# Fitting a minibinder to a bacterial GTP pyrophosphokinase

How can a small protein cover exposed hydrocarbon while accommodating the charges around it? This site on a bacterial GTP pyrophosphokinase poses that problem, with aliphatic helical faces bordered by glutamates, arginines and a polar loop. All structures and effects described here are computational predictions, with no experimental confirmation.

Target sequence: MSTLERAIVIAAETHEGQLDKADAPYVLHPLRMMLSLSTSDERITAVLHDVVEDCGVSLEMLRAEGFSEQVLEAIDSVTRRVDESYEEFVLRAASNPIGRRVKLADLRDNSDLSRIAHPTAHDYDRIEKYHRAMDTICALEGSDGS

The 73-residue starting binder, which is the first lead: SLALAIAAMTDDEFFEYFAGDDDAFDAGFVKRPLRLMRRAASKLDTDEEKEALVDFFMERLEKLEEKYRRERQ

Predicted structure:
């Protein structure tokens, strides 16, 4: 079974050269998410959550690395699909217990204005969308988690 | 051991060792400390110890990012 530190190295290698909107290394985003989470499966899922969508890494490649089916299902739950609306994606991510936690961490990190020196109207509109998504996920967690 | 040597580094020693005098906070910077972290973690016995080492490295990388952003503003 693969490890958190292996997942971190994979993310660092696959996101190499990628920058965020503030020109810092993109890989720091999934690493900050990982620090906010507590279980190994949540942390591994957070670290790898964008390598499938952004970097051409397949779930089969991650299976070959030895990541569990539970982790692979969670990564899939937070990887947006073609022709899926944003609202449909949020609901699907929320349906996976690990994916729900990772998606909340993702939304929180993307909503952090302190890393944006001069926020635009577009930035505020995007963050409002993220807050609505977080509200949706939290409402679902209260209705079915017991 | 490697894990003990790393744990003894101050923040400044960590920064100097990985960043040096170059523009340390480019997209490739993070790869070197994370590879060292993986090598050190592989010699630990428990998942708890490995995760503590991972958390230690990530806290230092966050401090470097914060310093970088302040200096660029």
């Amino acid at each position: 079974m693969s490890t958190l530190e292996r997942a971190i190295v994979i993310a660092a290698e696959t996101h190499e050269g990628q920058l965020d909107k503030a020109d810092a290394p993109y890989v720091l985003h999934p690493l900050r998410m990982m620090l906010s989470l507590s279980t190994s499966d949540e942390r591994i899922t957070a670290v790898l959550h964008d390598v499938v969508e952004d970097c051409g890494v397949s779930l089969e490649m991650l299976r070959a690395e030895g990541f569990s089916e539970q982790v692979l299902e969670a990564i899939d739950s937070v990887t947006r699909r073609v022709d899926e609306s944003y609202e449909e994606f949020v609901l699907r991510a929320a349906s996976n217990p690990i994916g729900r936690r990772v998606k909340l961490a993702d939304l929180r990190d993307n909503s952090d204005l302190s890393r944006i020196a001069h926020p635009t109207a577009h930035d505020y509109d995007r963050i409002e969308k993220y807050h609505r998504a977080m509200d949706t996920i939290c409402a679902l967690e209260g209705s079915d988690g017991s | 051991s490697l894990a003990l040597a790393i744990a003894a580094m101050t923040d400044d020693e960590f920064f100097e060792y990985f960043a040096g005098d170059d523009d340390a906070f480019d997209a490739g910077f993070v790869k070197r400390p994370l590879r060292l972290m993986r090598r050190a973690a592989s010699k630990l016995d428990t998942d708890e110890e490995k995760e503590a080492l991972v958390d230690f490295f990530m806290e230092r990388l966050e401090k470097l990012e914060e310093k970088y952003r302040r200096e660029r503003q």

Mutations always belong to the binder, and each candidate is built on and compared with the current lead.

## 1. V30I/R69Y

Computed binding goes down with V30I/R69Y. In the current lead, V30 rests against target V27 and R69 forms a salt bridge with target D20. Tyrosine cannot supply that charge, but the candidate has no reliable placement, so neither mutation can be singled out.

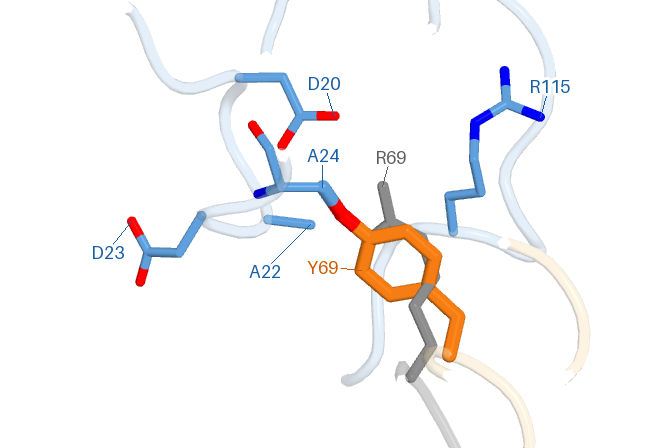
R69Y near target D20, A24 and R115, with the old side chain gray, the new one orange and target residues blue. Each close-up shows one of several predicted models, with close polar atoms joined by dashes; the text goes by what most predictions agree on, which may be fewer bonds.

## 2. F25M/R69K

F25M/R69K is far inferior by the score. Flexible methionine replaces a ring lying against target A24 and P25, while lysine shortens the reach toward target D20. The binding geometry becomes uncertain even though the charge is kept.

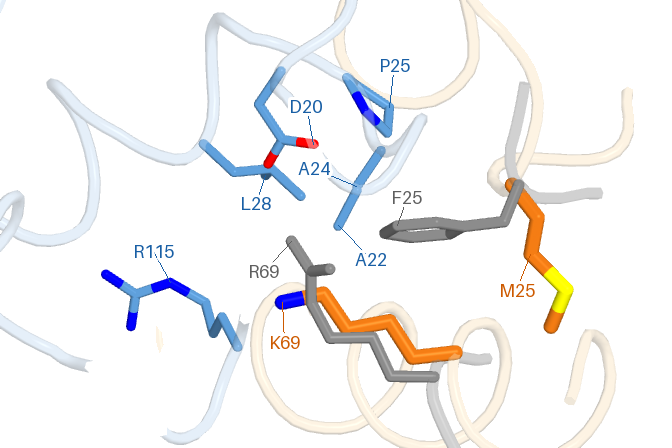
F25M/R69K laid onto the lead's pose, near target D20, A24 and P25.

## 3. L34M/V54W

Predicted binding is greatly reduced by L34M/V54W. Both original side chains touch target I8, and V54 also meets target L4. Tryptophan may be too bulky here, though no dependable complex emerges to check this.

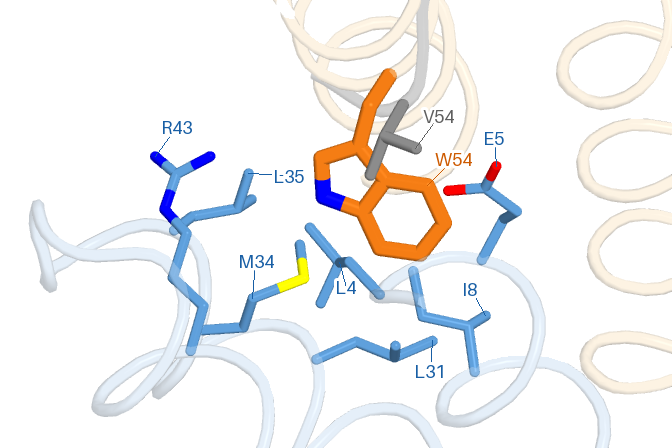
V54W superimposed on the lead's pose, beside target L4, I8 and M34.

## 4. D26W/R35K/M37H

D26W/R35K/M37H is computed to be strongly unfavorable. D26 only grazes target P25, whereas R35 pairs with target E13 and M37 lies against target E5 and I8. A shorter cation and a polar ring could weaken those latter contacts, but the new arrangement is unresolved.

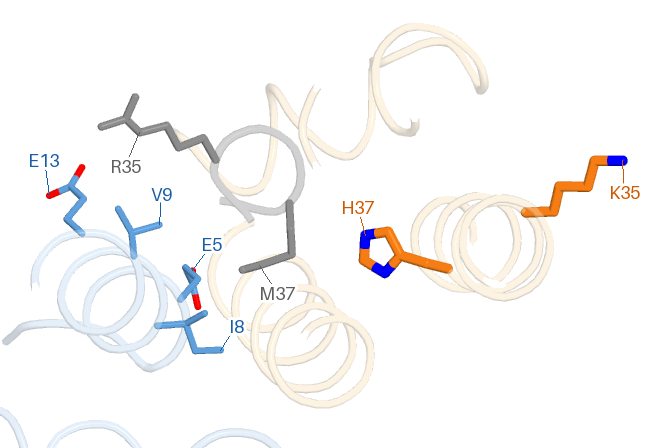
M37H and R35K laid onto the lead's pose, near target E5, I8 and E13.

## 5. R38K

With R38K alone, computed binding goes down sharply. R38 lies across target E5, R6 and V9, close to the like charge of R6. Lysine is chemically similar, yet the binder no longer docks convincingly, which the old contacts do not explain.

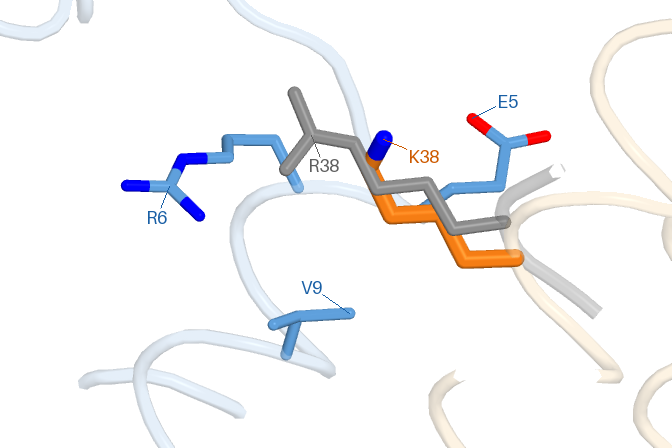
R38K beside target E5, R6 and V9.

## 6. L2P/V54I/D55L

L2P/V54I/D55L is inferior by the score and has no trustworthy pose. It places proline in the first helix, away from the interface, adds bulk against target L4 and I8, and removes the acid paired with target R43. Any of these could contribute.

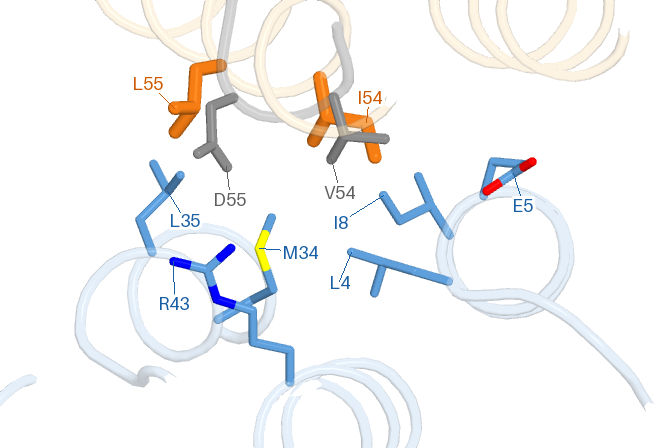
V54I and D55L near target L4, I8 and R43.

## 7. R35F/R38D/R69I

Predicted binding is reduced for R35F/R38D/R69I, whose orientation is uncertain. Aspartate might complement target R6, but it would also sit near target E5. The other mutations remove the cations that pair with target E13 and D20.

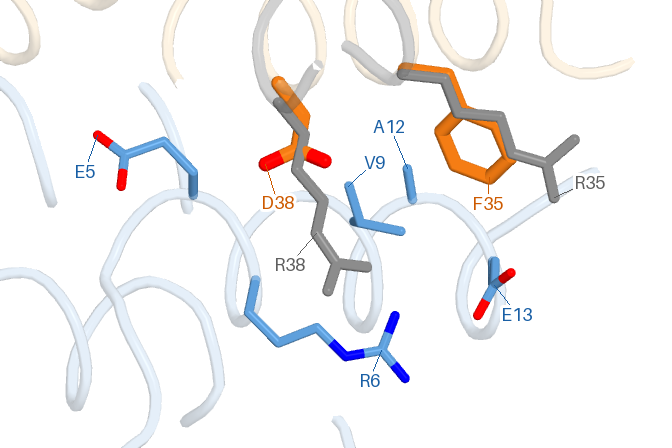
R38D and R35F near target E5, R6 and E13.

## 8. P33F

P33F is computed to be unfavorable, and the binder loses its well-defined placement. P33 makes no steady target contact, so the effect may be indirect, perhaps through the shape of the start of helix 4.

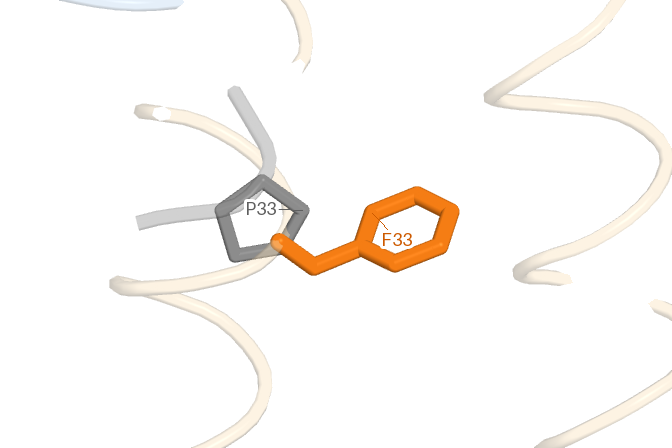
P33F, with no target residue close enough to draw.

## 9. A41S/R69I

Computed binding goes down steeply with A41S/R69I. Serine adds a hydroxyl where alanine touches target E5, and isoleucine cannot form the salt bridge to target D20. Without a credible complex, the cause stays open.

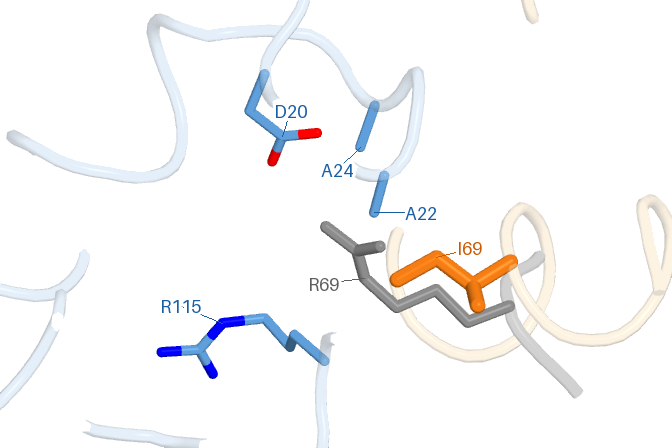
R69I near target D20, A24 and R115.

## 10. M58A

M58A is far superior by the score and becomes the current lead. In helix 5, methionine contacts target L31, M34 and L35, whereas alanine keeps just L35. Salt bridges appear from binder E51 to target R43 and from binder E62 to target R32. Trimming the side chain plausibly relieves crowding and lets the helix seat better.

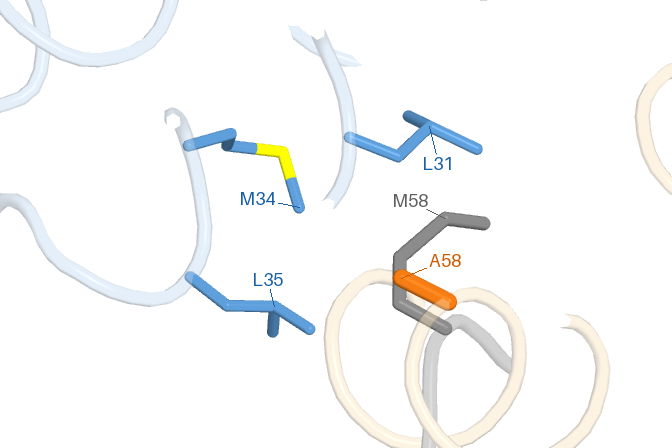
M58A facing target L31, M34 and L35.

## 11. L34V/E62L/E65D

Predicted binding is improved by L34V/E62L/E65D, and all three mutations are carried forward. V34 extends its predecessor's contact with target I8 to V9 and A12. L62 gives up the salt bridge to target R32 but lies against it and target L28, a suitable surface for hydrocarbon. D65 retains target L28 and leaves A24.

Nearby, binder G28 gains a backbone hydrogen bond to target G17, and F29 settles against target E16 and G17. Binder F25 leaves target L28, and K31 loses its salt bridge to target E16. The benefit belongs to the combination.

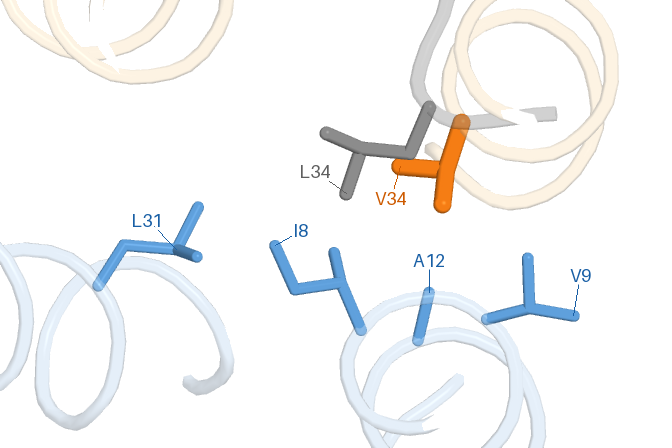
L34V among target I8, V9, A12 and L31.

## 12. A27K/K31Y/M37D

A27K/K31Y/M37D is computed to be highly unfavorable, leaving the docking ambiguous. A27 only brushes target G17 and L19, but K31 lies along target A12, E13 and E16. Tyrosine removes a cation from that acidic patch, while D37 puts an acid near target E5 and I8. Both are plausible mismatches.

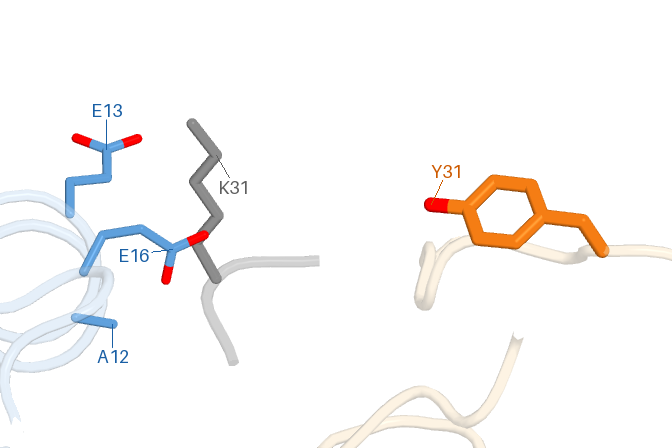
K31Y overlaid on the lead's pose, near target A12, E13 and E16.

## 13. V54I/E59R/L62S

Computed binding goes down for V54I/E59R/L62S. I54 keeps valine's partners and R59 still touches target L35, but S62 loses target L28 and hardly reaches R32. The backbone hydrogen bonds from binder G28 and V30 to target G17 and E16 also vanish. Those losses may outweigh the restored K31 salt bridge to target E16.

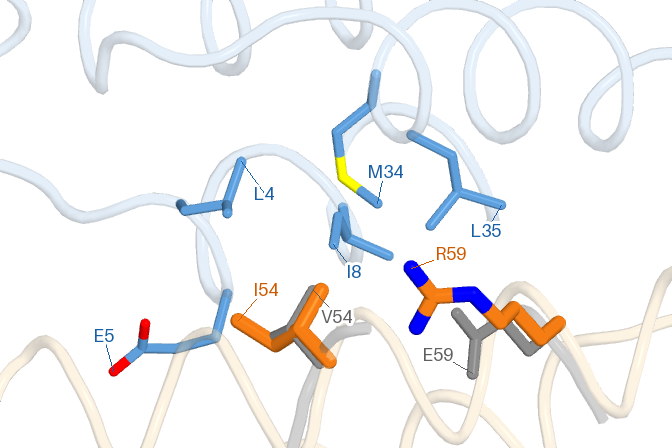
V54I and E59R near target L4, I8, M34 and L35.

## 14. V30L/R38K

V30L/R38K is superior by the score and takes over as the current lead. L30 keeps the backbone hydrogen bond to target E16 and the contact with target P25. K38 still spans target E5, R6 and V9, without arginine's close like-charge approach to R6. Eased repulsion might help, but R38K alone fared very poorly in candidate 5, so its effect seems to depend on the surrounding sequence.

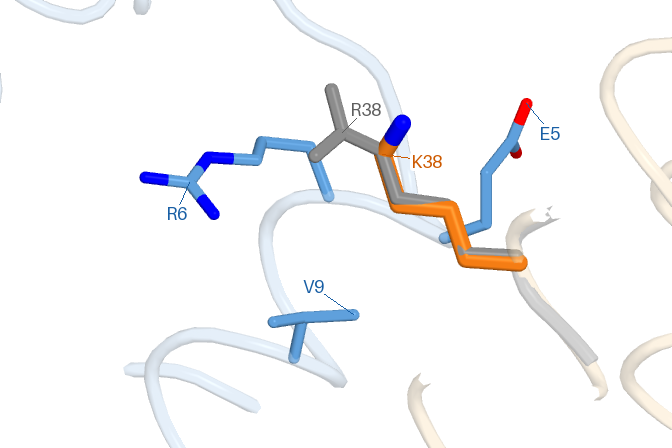
R38K alongside target E5, R6 and V9.

## 15. P33F/D65E

Predicted binding is reduced with P33F/D65E. F33 finds no steady partner, and E65 touches target L28 just as aspartate does. Binder G28 and F29, however, lose their contacts with the target loop at E16 and G17, although K31 regains its salt bridge. This suggests an indirect disturbance of the binder's own loop.

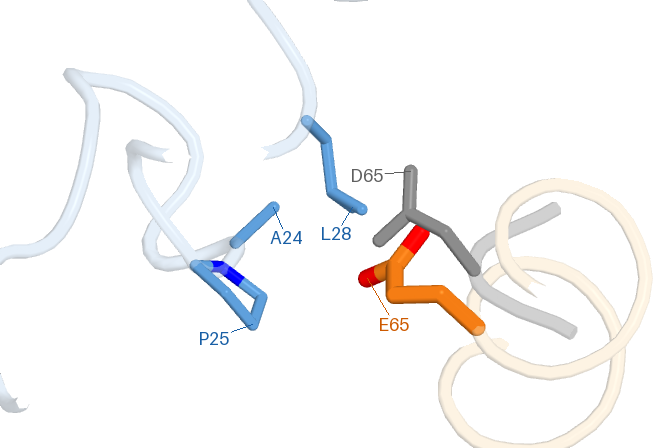
D65E near target A24, P25 and L28.

## 16. P33F/D65E/E71A

P33F/D65E/E71A is inferior by the score. Position 71 has no steady target contact as either residue. The loop losses and K31 salt bridge of the previous candidate recur, and a new hydrogen bond from binder E51 to target S40 apparently fails to compensate.

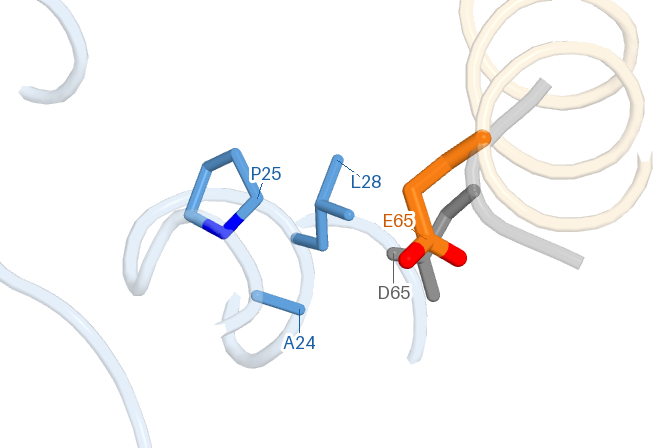
D65E beside target A24, P25 and L28.

## 17. L30F

L30F is computed to be unfavorable. The ring keeps leucine's contacts and also reaches target V27 and L28, but binder F25 loses target P25 and R69 loses target R115. The added bulk may displace its neighbors.

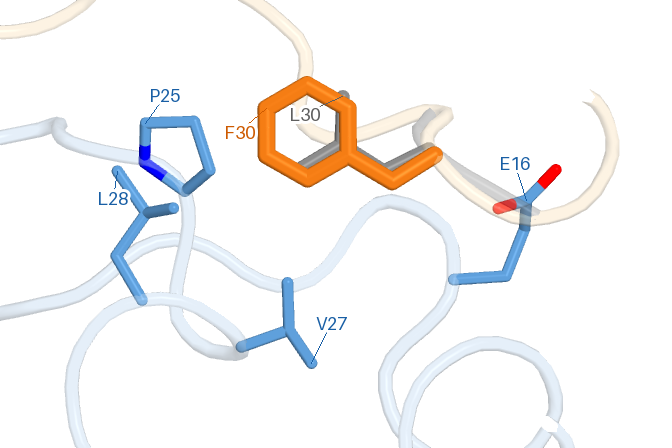
L30F among target E16, P25, V27 and L28.

## 18. L61V

Computed binding goes down with L61V. Leucine lightly touches target L28 and L31, and valine skims only L28. Binder L30 and K31 lose their backbone hydrogen bonds to target E16, and V54 leaves target I8, while the K31 salt bridge returns. L61 may help position the helices, a job that the shorter, β-branched valine could do less well.

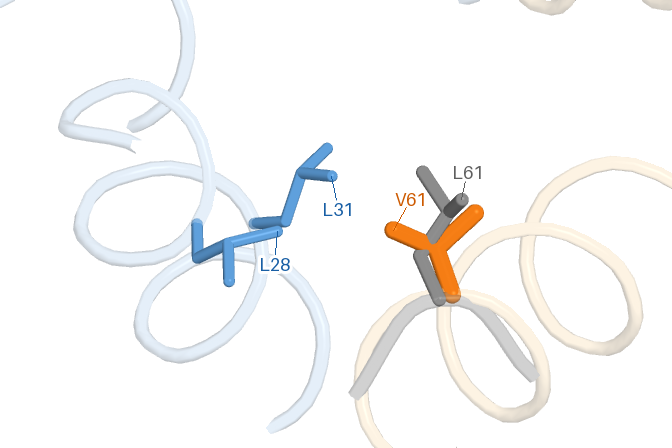
L61V near target L28 and L31.

## What this target wants

The best design is candidate 14, which carries V30L/L34V/R38K/M58A/E62L/E65D. It is far superior to the start by the score, and its interface is modelled with confidence.

Final sequence: SLALAIAAMTDDEFFEYFAGDDDAFDAGFLKRPVRLMKRAASKLDTDEEKEALVDFFAERLLKLDEKYRRERQ

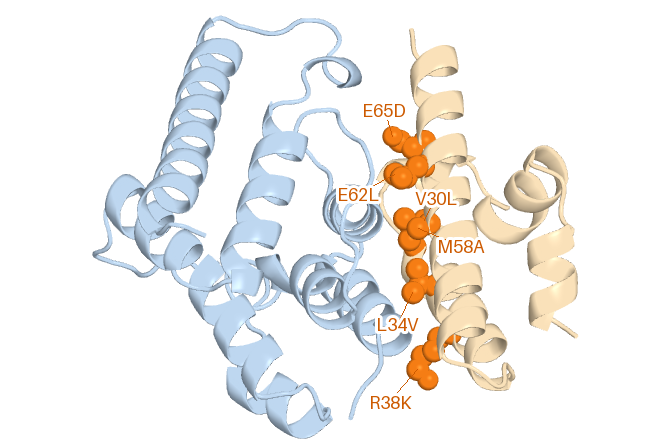
The final complex, with the target pale blue, the binder pale orange and side chains that differ from the start as orange spheres.

The predictions favor modest nonpolar side chains on the target's helices. The clearest case is alanine at binder position 58, facing target L31 and L35. Binder V34, M37 and V54 surround target I8, and L62 covers target L28 and R32, though none of these is tested alone.

At the edges, the favored design pairs binder R35 with target E13, and binder E51 and D55 with target R43, while K38 lies across target E5, R6 and V9. Binder G28, L30 and K31 hold target G17 and E16 through backbone hydrogen bonds. These appear to matter more than a K31 salt bridge, which repeatedly returns in inferior candidates.

The predictions argue against methionine's bulk at binder position 58, phenylalanine at 30 or 33, and valine at 61. Throughout, they favor side chains that let the whole binder sit well over those that simply touch more of the target.